Interviewer: What is the target, and where does the binder sit?

Designer: It is 2-hydroxyacyl-CoA dehydratase. A nanobody covers a helix end, the following loop and strand, and neighbouring loops. Nothing here is measured: structures and binding effects alike are computed.

Interviewer: The target sequence is: MTRSEVYDALRAWLQSHGFDVGYRVQKRFWNEMEGTEVERYLVIQQNGGGKPEEAITRDFFRILVLSGQNDSDINEVENRADAIRQAMIDDYQTECIISMQPIGGITAIQTEEGRYLFDISFQTIISR

The starting nanobody is: EVQLVESGGGLVQPGGSLTLSCAASGSTSGINQMAWYRQAPGKKRELVAGININGYTSYMDSVKGRFTISRDNAKNSVYLQMNSLRAEDTAVYYCAAFDDDDEGPGYWGQGTLVTVSS

Structure prediction before any mutation:
């Protein structure tokens, strides 16, 4: 399974739970598009990877859940991050991904632009 | 290219109801979600409700239980049923649509004014 296919599988998984609703979804890098100051982002990033073992590959990913600049409802954004993390525990597989396993808790920072960013780090286990 | 046209705004009394409509036309096959935003005078635009292609919905806390977003796939239209309206719901309401291109532009309508006043 290629890296691009893993990104597409994670995006499809988010959509299948409705986690994309109200968010611009991006893969690989957060690119704050011009004119999107009030819009929320959901970014899928690879965050390192382990050496492949036998029939599986372990890759580390994160999902970044970003509020709008000076967003009026930060609780919804934080709750979205919590829901995504919980769904990885409850529904840890896709057709292509053997397991998604959160690593630690959700960390949060505020950007200079006034967005809150919630970081969900997790491991994927992929066949072959 | 996608064009969005909102309708259904108007003057309504507190406790009243209103239905907003948004019709999408043009190259709509790639749209994966639609949403309603609102902007009150002197405030930033805020997300009110959204719906994705699979029918999942999300709402801001202050409208949960009062507003319902729905979609008619055959007409490429989204609706916002607003019940139990309050003065704080007074705003220009904007329809937005997003396609499946990660870096594609969002599409926005011109807005429709909702005024909740006695």
């Amino acid at each position: 399974m290629t890296r691009s296919e893993v990104y597409d599988a994670l995006r499809a998984w988010l959509q299948s739970h409705g986690f994309d609703v109200g968010y611009r979804v991006q893969k690989r890098f957060w690119n704050e598009m011009e004119g999107t100051e009030v819009e929320r982002y959901l970014v899928i990033q690879q965050n390192g990877g382990g050496k492949p073992e036998e029939a599986i590959t372990r890759d580390f990913f994160r999902i970044l859940v970003l509020s709008g600049q000076n967003d009026s409802d930060i609780n919804e954004v934080e709750n979205r991050a919590d829901a995504i993390r919980q769904a990885m525990i409850d529904d840890y597989q896709t057709e292509c991904i053997i397991s998604m396993q959160p690593i630690g808790g959700i960390t949060a920072i505020q950007t200079e632009e006034g967005r809150y960013l919630f970081d969900i780090s997790f491991q994927t286990i992929i066949s072959r | 290219e996608v064009q969005l046209v909102e309708s259904g705004g108007g003057l309504v009394q507190p406790g009243g109801s209103l239905t907003l409509s948004c019709a999408a036309s043009g190259s709509t096959s790639g749209i994966n979600q639609m949403a309603w935003y609102r902007q009150a005078p002197g405030k930033k635009r805020e997300l009110v409700a959204g719906i994705n292609i699979n029918g999942y919905t999300s709402y801001m806390d202050s409208v949960k239980g009062r507003f319902t977003i729905s979609r008619d796939n055959a007409k490429n239209s989204v609706y916002l049923q607003m019940n139990s309206l309050r003065a704080e719901d007074t705003a220009v309401y904007y329809c937005a649509a997003f396609d499946d291109d990660d870096e594609g532009p969002g599409y926005w309508g011109q807005g429709t004014l909702v005024t909740v006043s006695s």

Numbering is sequential along each chain, with no antibody scheme. Each variant makes swaps in the parent, the best binder so far. Would Gln33Asn with Phe98Tyr hurt how it sticks?

Designer: No, the pair is predicted to help, and this becomes the parent. In CDR1, the shorter Asn33 keeps hydrogen bonds to the target backbone at Asp20 and Tyr23, dropping the one at Gly22. In CDR3, Tyr98 lies against target Arg24 and Glu39, as phenylalanine does. Neither swap can take sole credit.

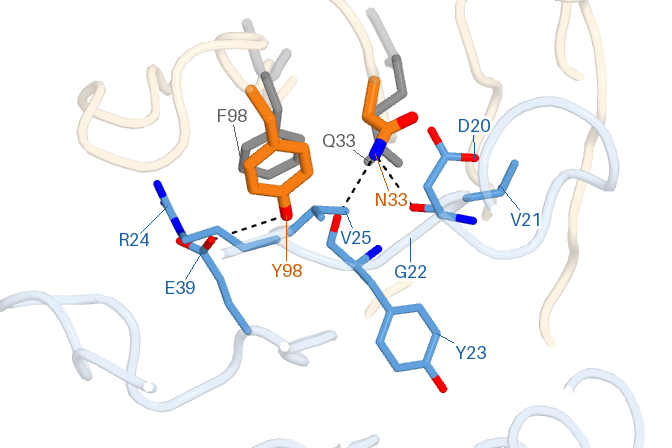
Gln33Asn and Phe98Tyr, with old side chains gray, new ones orange, and target residues including Asp20, Tyr23, Arg24 and Glu39 blue. Only one of the repeated predictions is pictured each time, with dashes for its possible hydrogen bonds; some don't hold up in repeat predictions, and the text doesn't count them.

Interviewer: How do Gly50Leu and Gly106Ser affect recognition?

Designer: Predicted recognition suffers badly. The glycines graze target Val21 and Arg24 respectively, while neither replacement holds a contact. The binder shifts and its Asn33 loses its backbone bonds, suggesting too little room for the added bulk.

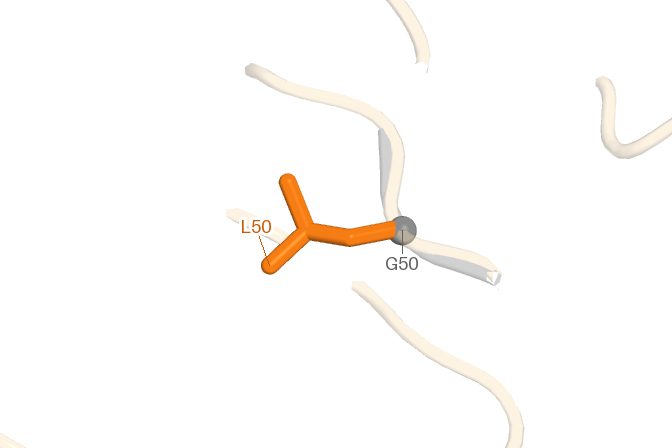
Gly50Leu, with the old binder laid onto the new pose and no target residue near enough to draw.

Interviewer: Briefly, how do Asn33Gln and Tyr56Arg change binding?

Designer: They leave predicted binding about as is, so the parent stays. Gln33 regains the bond to target Gly22. In CDR2, Arg56 copies tyrosine, bonding to the target's Ser16 backbone and lying along His17 and Gly18, so a ring may be unnecessary.

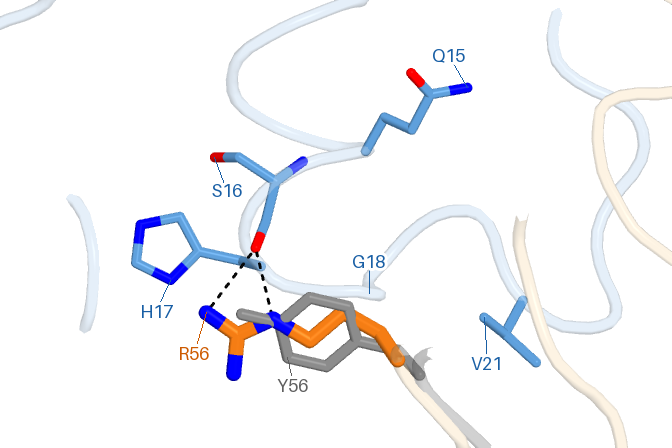
Tyr56Arg beside target Ser16, His17 and Gly18.

Interviewer: Should Asn33Phe with Asp102Trp strengthen or weaken binding?

Designer: It is predicted to weaken it greatly, leaving no reliable placement. In the parent, Asn33 bonds to the target backbone and Asp102 forms salt bridges with target Arg11 and Lys27. Large aromatics probably cannot replace that polar chemistry.

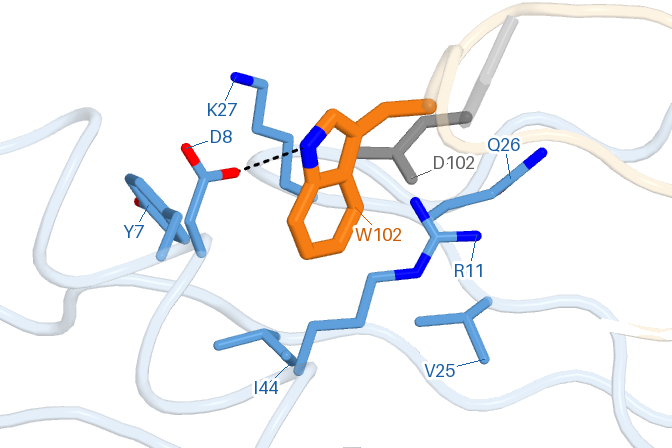
Asp102Trp near target Arg11, Gln26 and Lys27.

Interviewer: Is the binder worse after Tyr98Phe and Gly104Asp?

Designer: Yes, far worse in the model. Phe98 still rests on target Arg24 and Glu39, and Asp104, like glycine, only brushes target Arg24 and Met33. The contacts don't explain the drop.

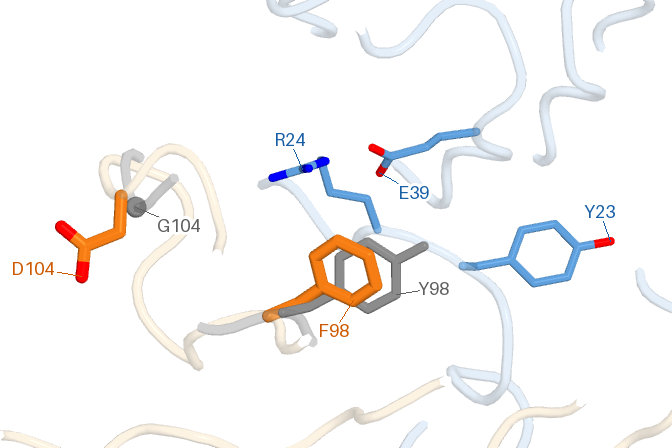
Tyr98Phe and Gly104Asp with target Tyr23, Arg24 and Glu39.

Interviewer: Is weaker binding expected from Ser58Thr with Gly106Phe?

Designer: Yes, much weaker binding is predicted. Thr58 keeps its contact with target Val21 and adds a hydrogen bond to Glu76, while Phe106 presses on target Arg24 and Glu39. But binder Asn33 loses its backbone bonds and binder Leu47 leaves target Gly22, so the additions may unseat the central loop contact.

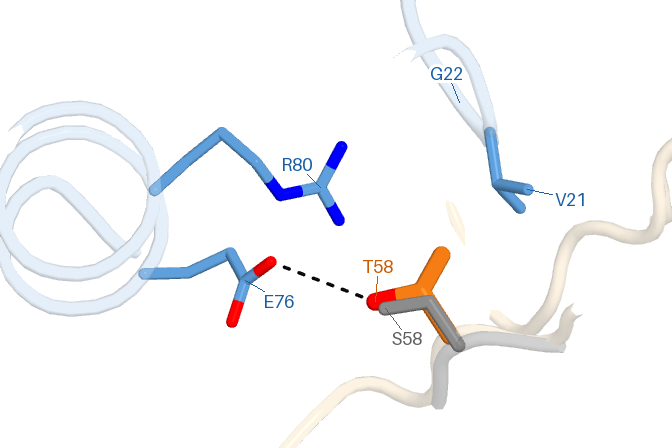
Ser58Thr with target Val21, Glu76 and Arg80.

Interviewer: Would Tyr98Asn with Asp100Thr hurt?

Designer: No, predicted binding improves, making this the parent. Asn98 trades ring packing for a hydrogen bond to the target's Tyr23 backbone, which binder Asn33 releases. Thr100 gives up a backbone bond to target Arg11 and has no lasting contact. The new amide bond may help, but the swaps aren't separated.

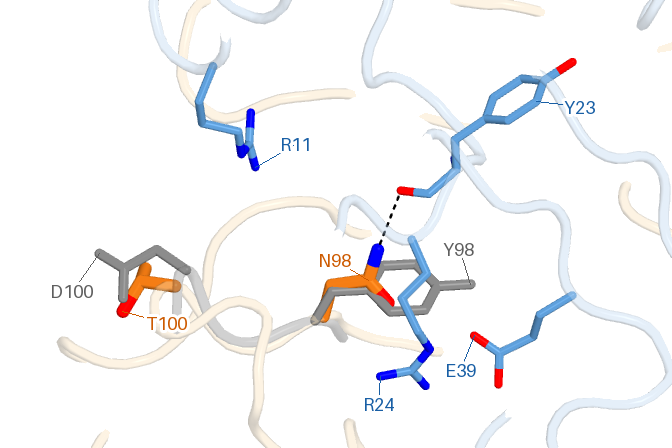
Tyr98Asn and Asp100Thr with target Arg11, Tyr23, Arg24 and Glu39.

Interviewer: Help me understand what Asp102Ser and Pro105His do to recognition.

Designer: Modelled recognition looks essentially the same, and the parent stays. Ser102 exchanges the salt bridge to target Arg11 for hydrogen bonds with target Lys27 and Arg28. His105 meets target Met33 in place of proline's backbone bond to Arg24. Gains and losses seem to cancel.

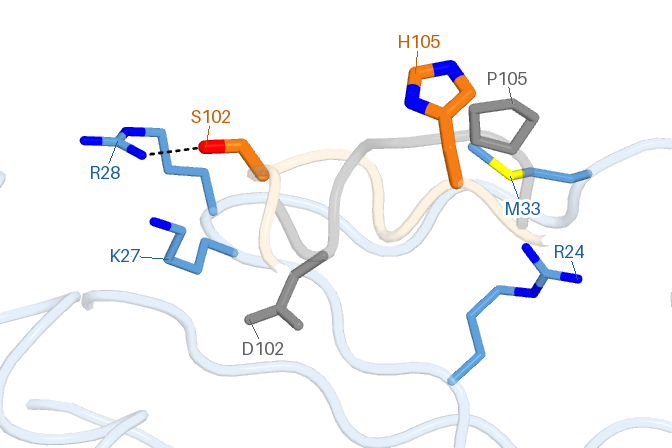
Asp102Ser and Pro105His with target Arg24, Lys27, Arg28 and Met33, the old binder laid onto the new pose.

Interviewer: What do Asn33Met and Asn54Ser do?

Designer: They sharply erode predicted binding. Met33 leans on target Gly22 but lacks asparagine's hydrogen bonds to Asp20. Ser54 loses a faint touch on target Gln15 and Ser16. Losing the polar group at binder position 33 is the likelier cause.

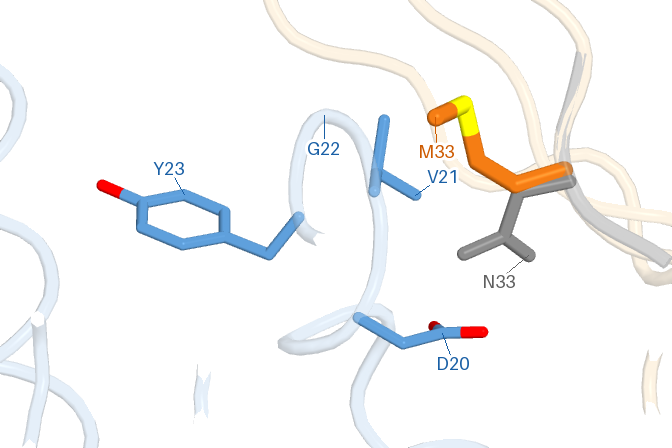
Asn33Met against target Asp20 through Tyr23.

Interviewer: Are Gly50Lys and Ser58Arg predicted to strengthen or weaken binding?

Designer: Predicted to weaken it severely, with no trustworthy pose. The parent's Gly50 and Ser58 both sit by target Val21, and the serine bonds to target Arg80. Long, positive side chains could crowd that space and repel the arginine.

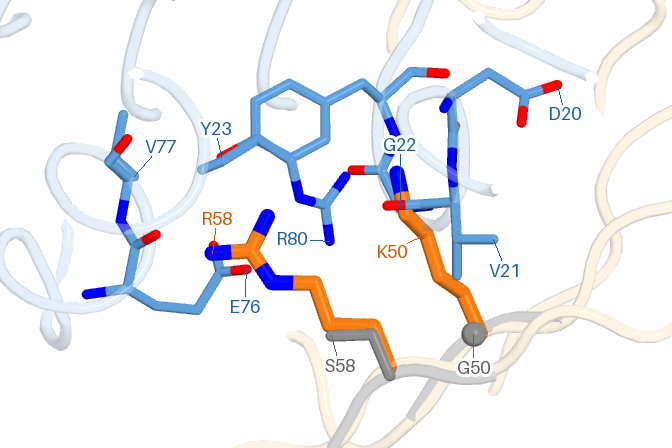
Gly50Lys and Ser58Arg laid onto the earlier design's pose, near target Val21, Glu76 and Arg80.

Interviewer: Is Asn98Phe with Asp102Thr worse than the parent?

Designer: Yes, it is expected to bind far worse. Phe98 rests on target Arg24 and Glu39 but forfeits the bond to Tyr23. Thr102 loses the salt bridge to target Arg11 and only skims Val25. Either polar loss could matter.

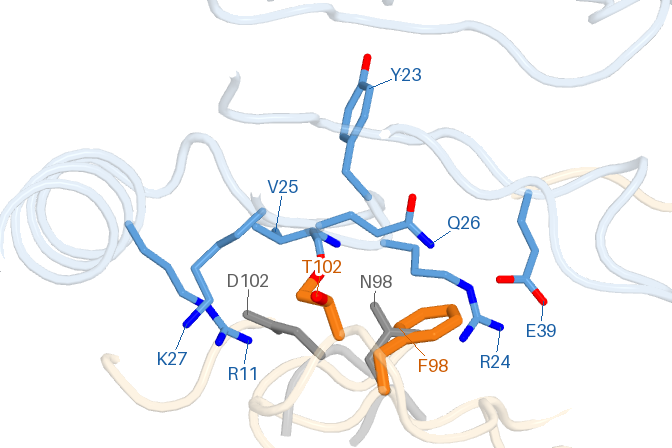
Asn98Phe and Asp102Thr with target Arg11, Arg24, Val25 and Glu39.

Interviewer: Would you expect Asn52Ile with Asp102Glu to bind less well?

Designer: Yes, far weaker binding is predicted, and no dependable complex emerges. The parent's Asn52 bonds to target Asp20 and the Gln15 backbone, which isoleucine's side chain cannot do. Glu102 keeps the charge that pairs with target Arg11, though its extra length may also cost something.

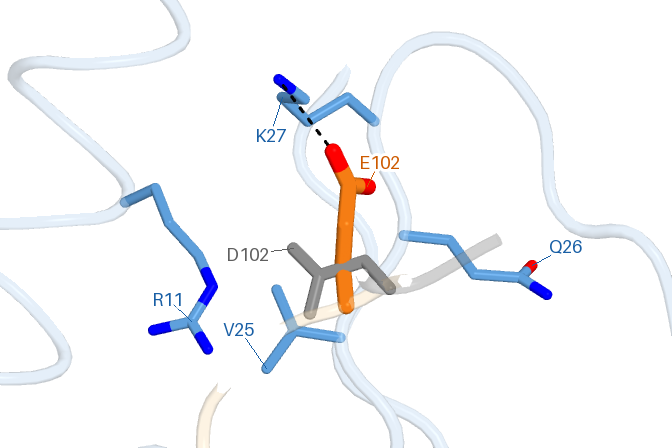
Asp102Glu with target Arg11, Val25, Gln26 and Lys27.

Interviewer: Would Gly104Ala with Gly106Tyr hurt?

Designer: Yes, it's predicted to hurt a lot. Ala104 loses glycine's backbone bond to target Arg24. Tyr106 makes fuller contact with that arginine, but binder Asn98 lets go of target Tyr23. CDR3 may need glycine's flexibility or small size here.

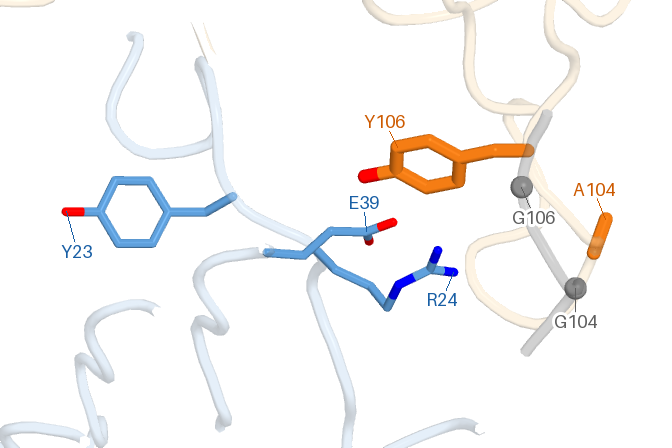
Gly104Ala and Gly106Tyr with target Tyr23, Arg24 and Glu39.

Interviewer: I wonder how Asn33Lys and Tyr56Leu affect recognition.

Designer: Predicted recognition suffers. Lys33 bonds to the target's Tyr23 backbone but merely rests against Asp20, where asparagine makes hydrogen bonds. Leu56 keeps the packing on target His17 and Gly18 without the Ser16 bond. Packing alone seems a poor substitute.

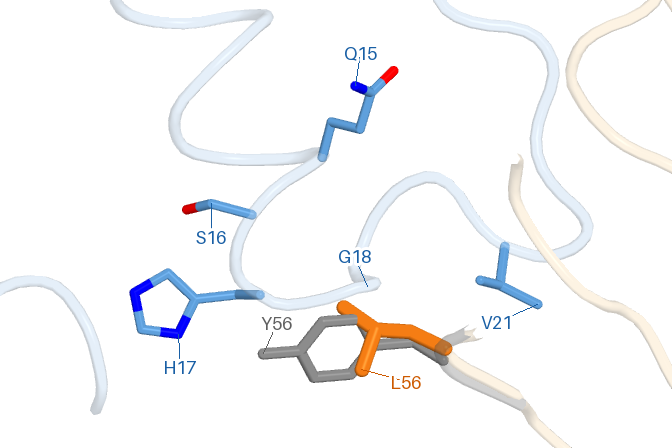
Tyr56Leu beside target Ser16, His17 and Gly18.

Interviewer: In short, how do Asn98Tyr and Pro105Asn change binding?

Designer: They boost predicted binding, and both carry forward. Tyr98 gives up the bond to target Tyr23, lies against Arg24 and Glu39, and hydrogen-bonds to that glutamate. Asn105 loses proline's backbone bond, only grazing target Arg24 and Met33. Combining a ring with a polar tip may help, though neither swap is isolated.

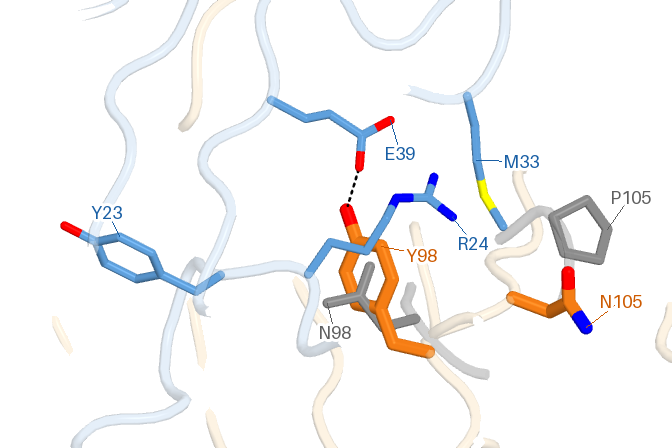
Asn98Tyr and Pro105Asn with target Tyr23, Arg24, Met33 and Glu39.

Interviewer: Do Asn52Tyr and Ile53Gln strengthen or weaken binding?

Designer: They are predicted to weaken it greatly, and the binder's placement becomes uncertain. The parent's Asn52 bridges target Gln15 and Asp20, and its Ile53 rests on that glutamine. Tyrosine is plausibly too large for the small amide's place.

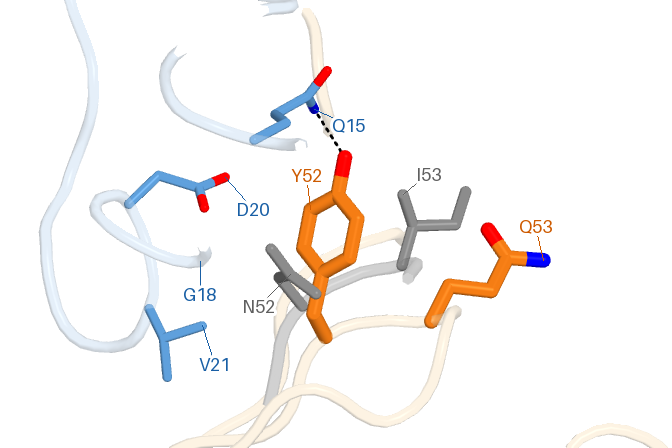
Asn52Tyr and Ile53Gln with target Gln15, Gly18, Asp20 and Val21.

Interviewer: Which design ranks best overall?

Designer: The one carrying Gln33Asn, Phe98Tyr, Asp100Thr and Pro105Asn. It is predicted to bind far better than the start, with a confidently modelled interface. Its sequence is: EVQLVESGGGLVQPGGSLTLSCAASGSTSGINNMAWYRQAPGKKRELVAGININGYTSYMDSVKGRFTISRDNAKNSVYLQMNSLRAEDTAVYYCAAYDTDDEGNGYWGQGTLVTVSS

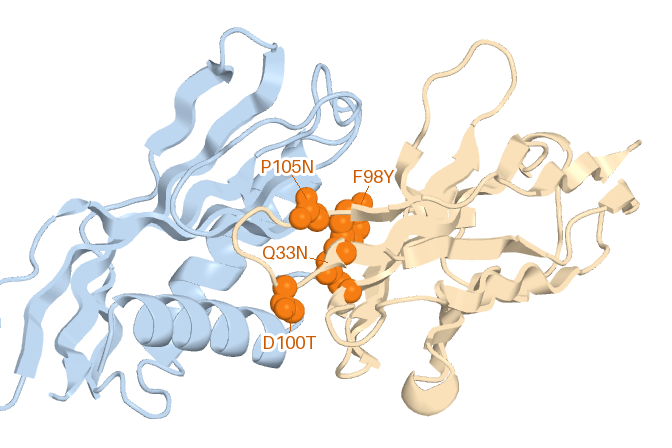
The whole final complex, target pale blue and binder pale orange, with side chains that differ from the start as orange spheres.

Interviewer: What does this target want from a binder?

Designer: The predictions favor amides at binder positions 33 and 52, hydrogen-bonding to the target stretch from Gln15 to Tyr23. At binder position 56, tyrosine or arginine can both pack and bond to target Ser16. At 98, polar-tipped side chains appear in every improved variant, with tyrosine against target Arg24 and Glu39 in the best. Binder Asp102 suits the positive patch around target Lys27 and Arg28, although serine is tolerated alongside binder His105.

The predictions also favor keeping the binder's glycines at 50, 104 and 106, and avoiding hydrophobic replacements at 33 and 52. Because the swaps come in pairs, these preferences are inferences, but added bulk tends to fare badly when it costs hydrogen bonds to the target's loop.